Side-chain replacements in an antibody Fv directed at a Bacteroidales acyltransferase

Target acyltransferase: MGKNTVINFGCYLDNRRGIYIGNNVGIAHNTKIYTLGHDLNDPKFSTKGAPVYIEDDVFIFSNALVMPGVTVGEGAIVLAGSVVTKNVEPWTIVGGNPAKKIRERNRDIDYKQVYRYWFAL

Starting Fv: VH: QVQLVQSGAEVKKPGASVKVSCKASGYTFTGYYINWVRQATGQGLEWMGWIKLNDGLTGYAQKFQGRVTMTRNTSISTAYMELSSLRSEDTAVYYCARDDFNTDLLKLDYWGQGTTVTVSS VL: QSVLTQPPSVSAAPGQKVTISCSGSSSNIGLFPVSWYQQLPGTAPKLLIYDNSKRASGIPDRFSGSKSGTSATLGITGLQTGDEADYYCGTLEAGVTLNGVFGGGTKLTVL

The predicted pose of the binder on its target:
């Protein structure tokens, strides 16, 4: 878990196959990250898993769901209530169920200013 | 020369629907977003939603969710906004505005002339 | 109620300076650049400032913008009677979707 990273109240982190979180990451209330689930195509309902990577400068808003094996690329924003089933490209804004790209993100943002106000509340 | 030309004024009864058109010229239509913004007499600007013109993805203000539909016809470079279940409070001037497709900026650089919608019994 | 808070009115004499504030939150101004719009009576809004401080094409340098934290400011120097208008701040807001949001508007009177 990297420097200046904040995980807010009510988050669920299923670390059974690994959750790797970079620097300057914000994860808002009630977001859930899964690394393990059941394989519905297996008659025994065996477990199936893969690690999740949350790269540097990522913001994940409230009530998001991140599925096993997903990498959320550097500088991405995941909007509230999103269901992230596939990798998120760096420096993009995604939302919805399933999450889809909405916009590119400006790489020139002064992250220290944003971090101070976003997480101090 | 970038230009957005909107359809003419409309008078509607409560409960009806209205569909306003916005025809674009002078630029590559599908490379941009169109935002819809309304303004009641003597009031401020009220953002209604956007449409991503290349794929039709939309985002609506919560207030209009369920009553507004934004569409486009790329073959004639035209965006549409339809508002249903009209009430007297929907009386306003409705603007379309081009959203420069720069990253994470709200940059409404060209505006249509506005379409007056009057809702009265 | 506007998501972004602006004073309802400001006034100053010709040649003077005025500032118009815009107060938001960590989910809008704190994350996204601010734009400013001028609306002359009876006309569509016109873009003045984007990306916090960049002037749109044709906008004189007596119009300026800045952002600090969750607040933004429009500055107008050398006030002219033609500057009488309503002024709006706007930005994006992160929520369930990515919304545009505006301030409530500020009426500028040049005395």

The site combined a hydrophobic surface (F59, F61, I77, I93, I102) with a polar stretch running from R103 to N106. The light chain covered most of the former, while the third heavy-chain loop followed the latter. Binder residues are marked heavy or light, unmarked residues belong to the target, and numbering is sequential along each chain. However plausible they seem, the structures and binding effects described here were predicted, not measured.

1. The first trial, heavy Y33->I / light L98->W, scored far below the starting design, which remained the template. Heavy Y33 had hydrogen-bonded to the backbone of I102, and light L98 had rested among I93, I102 and R103. The variant could not be placed reliably. Isoleucine lacks the hydroxyl and tryptophan may have been too large, but the two effects were not separated.

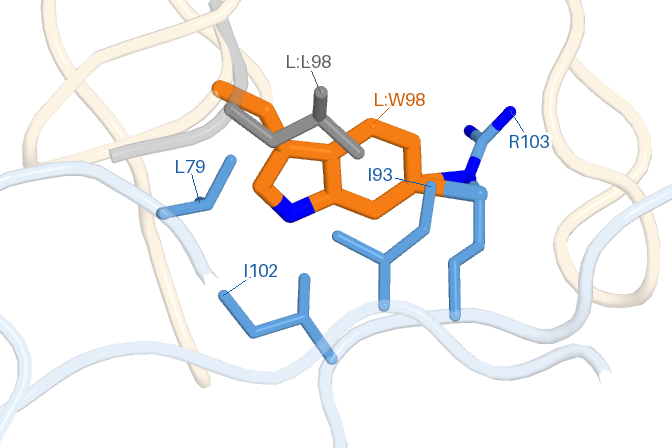
Light L98->W near target L79, I93, I102 and R103, with the old side chain gray, the new one orange and target residues blue. Dashes in these pictures mark polar contacts in a single prediction; the text follows the consensus of the predictions, so the two can differ.

2. With heavy L105->T / light G95->F, predicted affinity rose, and the variant became the template. Both positions kept their backbone hydrogen bonds, to R103 and A80 respectively, and the new phenyl ring lay against F61 and A80. Elsewhere, heavy D104 lost its packing against N106 but gained a salt bridge to R105, the light L31 backbone bonded to R105, and light P33 met I109. Either added nonpolar contact or a better-seated heavy loop could explain the gain.

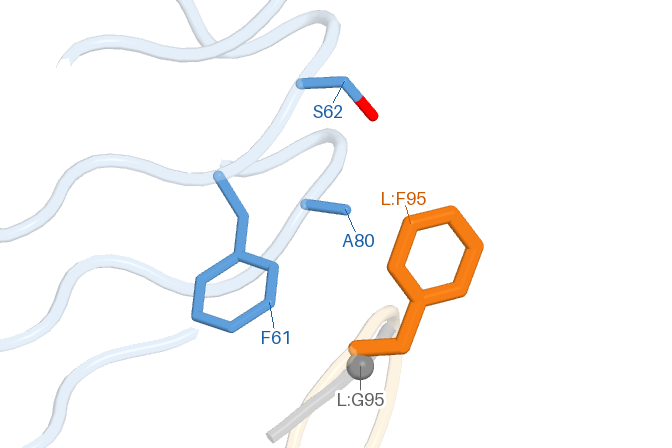
Light G95->F beside target F61, S62 and A80.

3. Heavy D100->E / light L31->I scored level with the template and was not retained. The heavy residue bonded to R103 through its backbone, which probably made side-chain length unimportant. Light I31 still touched F61 but gave up the leucine's contact with I77 and its bond to R105, at no evident net cost.

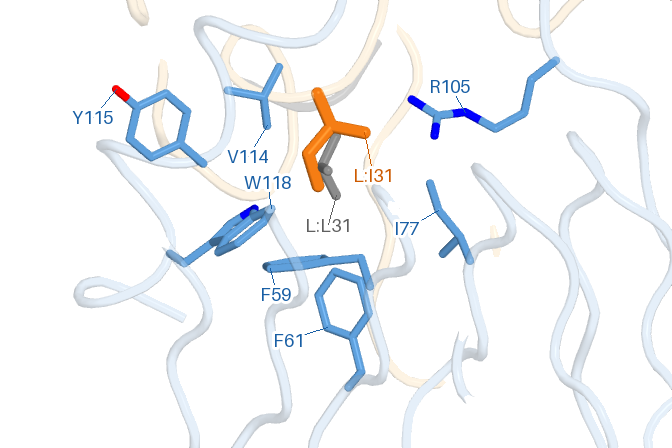
Light L31->I among target F59, F61, I77, R105 and V114.

4. By the model, heavy D99->K / light S26->I / light L31->Q was far less likely to bind, and no dependable structure emerged. In the template, heavy D99 formed a salt bridge with R103, light S26 lay against W118, and light L31 covered F61 and I77. Facing arginine with lysine would exchange attraction for repulsion, although a polar glutamine on the hydrophobic surface may also have contributed.

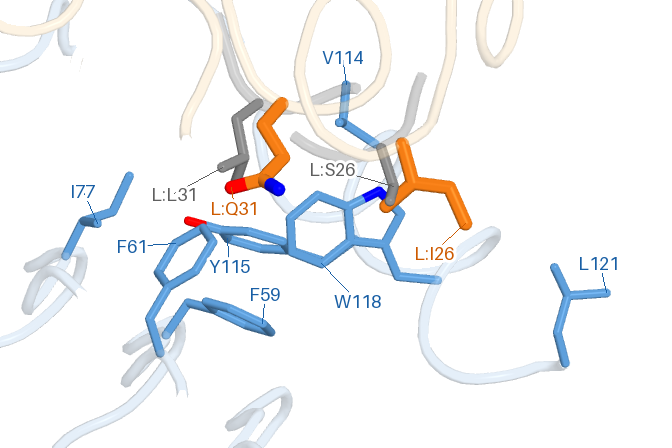
Light L31->Q / light S26->I, overlaid on the template's pose, near target F59, F61, I77 and W118.

5. Predicted affinity fell steeply with heavy D99->W / light L98->Y. The complex was again too uncertain for new contacts to be read. Tryptophan could not replace the charge that had paired with R103, and tyrosine brought a bulky, polar-tipped ring to the leucine's place beside I93 and I102. Either change might have sufficed.

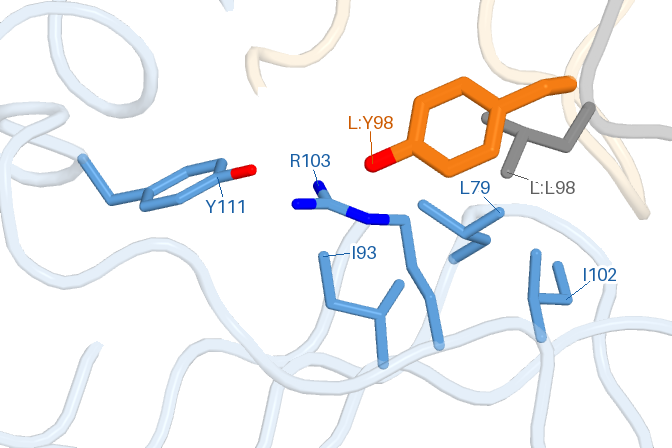
Light L98->Y with target L79, I93, I102, R103 and Y111.

6. Light F95->H / light V96->T left predicted affinity essentially unchanged, and the template stood. Histidine preserved the backbone bond to A80 but not the ring's packing against F61 and A80, and light L31 lost its bond to R105. Threonine engaged A80, which valine had only grazed, perhaps offsetting these losses.

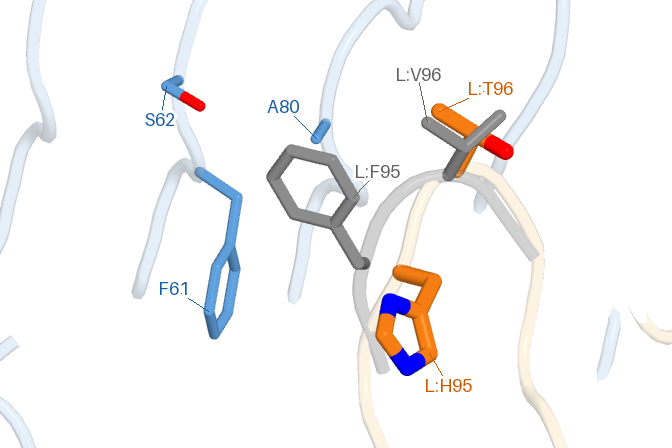
Light F95->H / light V96->T beside target F61, S62 and A80.

7. The pair heavy T105->Y / light D51->H was inferior by the score. Tyrosine lost the backbone bond to R103 and merely brushed that residue and N106. Histidine kept the aspartate's hydrogen bond to N106 but not its contact with I109. Light P33 also left I109, and light L31 released R105, suggesting that the larger side chains fitted this edge of the site poorly.

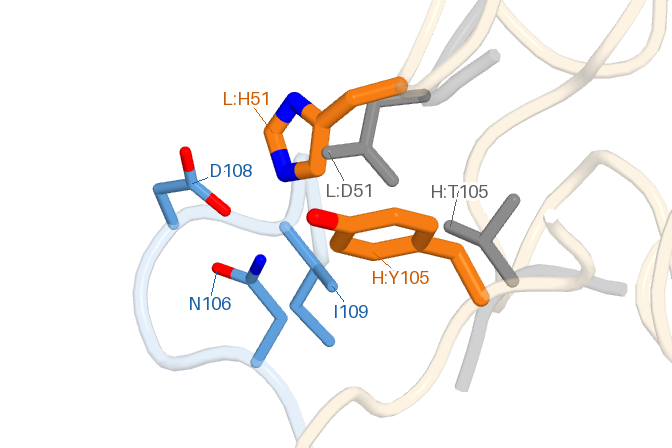
Light D51->H / heavy T105->Y near target N106, D108 and I109.

8. Heavy Y33->F / light T97->A scored above the template and took its place. Without its hydroxyl, the heavy-chain ring no longer bonded to the I102 backbone and instead leaned on I102 and R103. Heavy K52 now hydrogen-bonded to the backbone of K101 and I102, apparently taking over the polar role. Light A97, like the threonine, only skimmed L79, so the contacts pointed to the heavy replacement, though it was not tested alone.

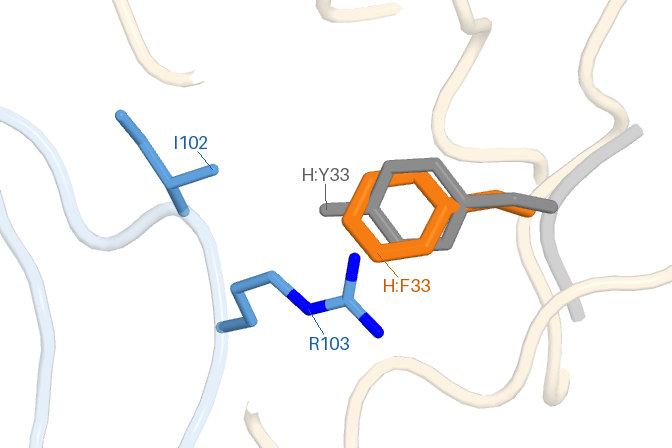
Heavy Y33->F beside target I102 and R103.

9. The triple replacement heavy K107->E / light F95->G / light A97->T roughly tied with the new template and was set aside. Heavy position 107 had no lasting contact with either charge, and light position 97 stayed peripheral. Glycine surrendered the packing against F61 and A80 while keeping the backbone bond. Heavy D104 lost its salt bridge to R105 and its bond to Y111, and light P33 left I109. New packing by heavy L57 on K100 and heavy D104 on N106 may have compensated.

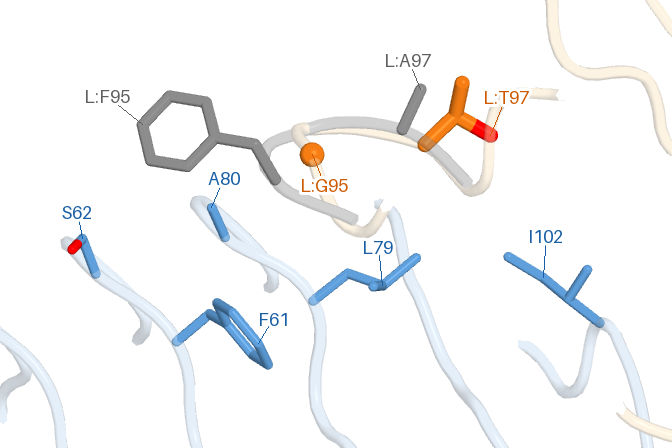
Light F95->G / light A97->T with target F61, S62, L79, A80 and I102.

10. Heavy T105->L / light F95->G, which reversed trial 2, scored below the template. The backbone bonds to R103 and A80 survived, but the ring's packing disappeared, light D51 parted from N106 and I109, and light P33 from I109. Because glycine had been tolerated in trial 9, leucine was the likelier cause, although the accompanying replacements there made the comparison imperfect.

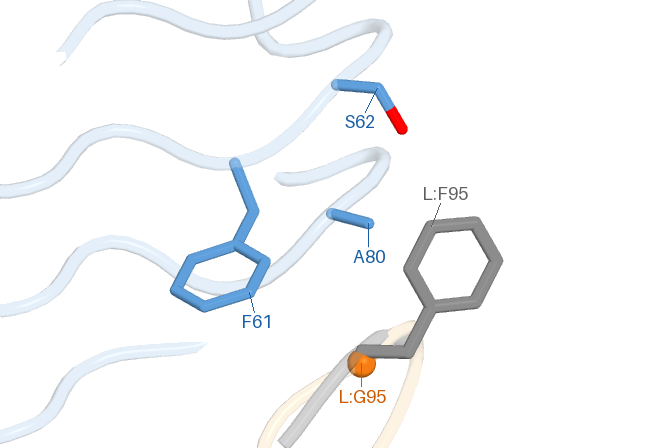
Light F95->G near target F61, S62 and A80.

11. Light D51->N / light L92->Y proved far inferior by the score. Asparagine still bonded to N106 but no longer lay against I109. Tyrosine kept the leucine's contact with R103 and added a hydrogen bond to it, while heavy T105 lost its own bond to that arginine. Crowding around R103, or removal of the aspartate's charge, may have outweighed the new bond.

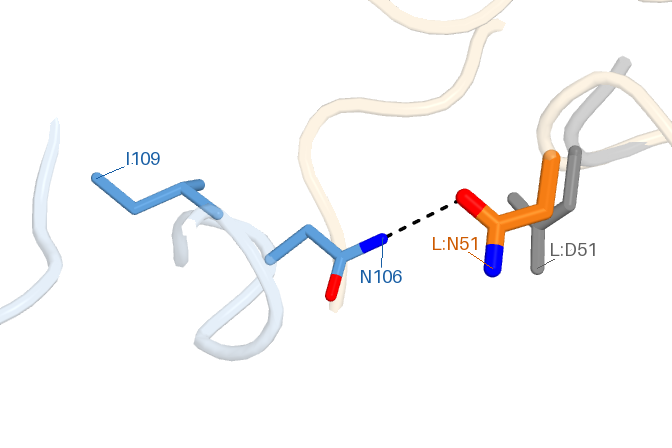
Light D51->N beside target N106 and I109.

12. With light G30->Y / light L92->N / light F95->L, the Fv was less likely to bind, by the model. Where glycine had scarcely reached V114, tyrosine lay against Y117 and W118 and hydrogen-bonded to their backbone. However, asparagine nearly lost touch with R103, and leucine held the A80 backbone bond without the former ring's packing. Gains at the rim seemingly did not repay losses nearer the centre.

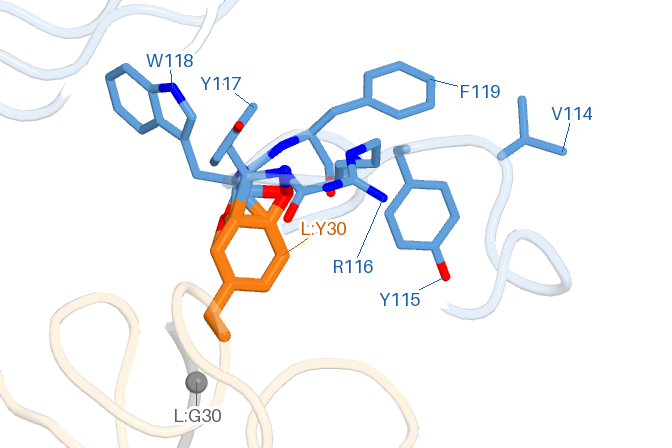
Light G30->Y alongside target residues V114 to F119.

13. Heavy F33->L / light F95->G / light V96->Y was superior by the score and became the template. Leucine retained only a faint touch on R103 from the ring's packing against I102 and R103, and glycine kept just the backbone bond to A80. Light Y96, replacing a valine that had grazed L79 and A80, settled on A80 and G81 and hydrogen-bonded to N63. This tyrosine plausibly supplied the gain, perhaps helped by the room and flexibility of the adjacent glycine, but no variant isolated it.

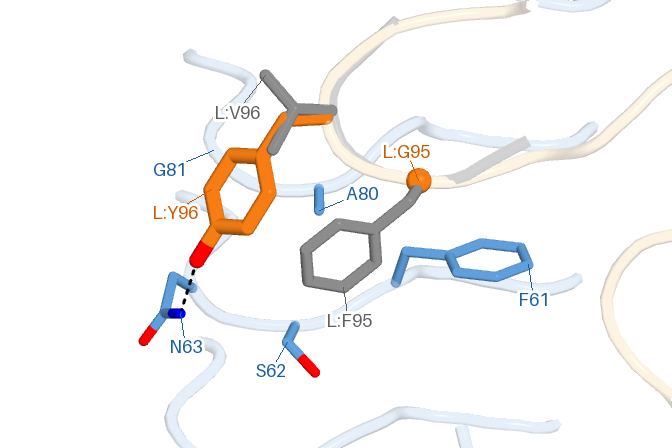
Light F95->G / light V96->Y with target F61, S62, N63, A80 and G81.

14. Predicted affinity held about steady with heavy L33->F / heavy F101->P, so the template was kept. The restored phenylalanine met I102, while heavy K52 lost its bond there and light D51 left I109. Proline gave up the packing against R103 but preserved the backbone bond to E104, and heavy D104 gained contact with N106. These exchanges appeared to balance.

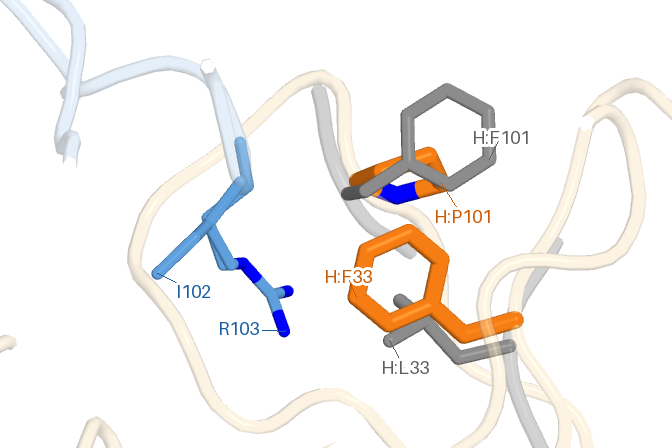
Heavy F101->P / heavy L33->F near target I102 and R103.

The best design was that of trial 13, which scored far above the start and had a confidently predicted interface. Its net replacements were heavy Y33->L / heavy L105->T / light V96->Y / light T97->A.

Final Fv: VH: QVQLVQSGAEVKKPGASVKVSCKASGYTFTGYLINWVRQATGQGLEWMGWIKLNDGLTGYAQKFQGRVTMTRNTSISTAYMELSSLRSEDTAVYYCARDDFNTDTLKLDYWGQGTTVTVSS VL: QSVLTQPPSVSAAPGQKVTISCSGSSSNIGLFPVSWYQQLPGTAPKLLIYDNSKRASGIPDRFSGSKSGTSATLGITGLQTGDEADYYCGTLEAGYALNGVFGGGTKLTVL

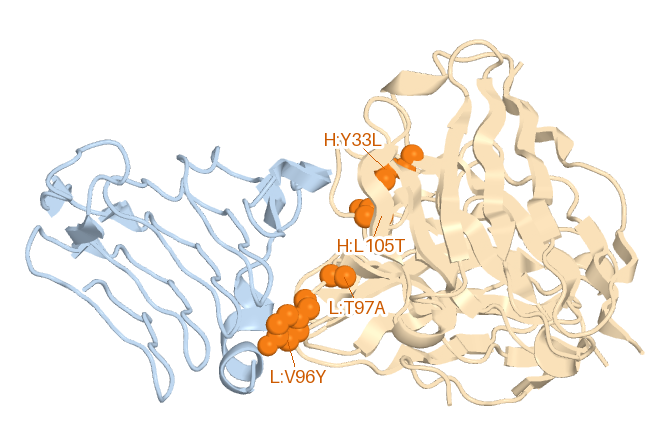
The whole final complex, with the target pale blue, the binder pale orange and side chains that differ from the start as orange spheres.

The predictions favor a binder organized around target R103, with aspartate at heavy 99 for the salt bridge, leucines at light 92 and 98 for packing, and backbone hydrogen bonds from the third heavy loop, where heavy 105 fared best as a compact threonine. Nonpolar light L31 and light F32 cover F59, F61, I77 and I93. Polar partners complete the interface: heavy K52 for the K101 and I102 backbone, heavy D104 for R105, light D51 for N106, and light Y96 for N63. Heavy 33 accepts leucine or phenylalanine, and light 95 can serve through its backbone alone. Although always tested alongside other changes, the features to avoid appear to be loss of the acid at heavy 99, large aromatics at light 92, light 98 or heavy 105, and polar amides in place of the leucines at light 31 and 92.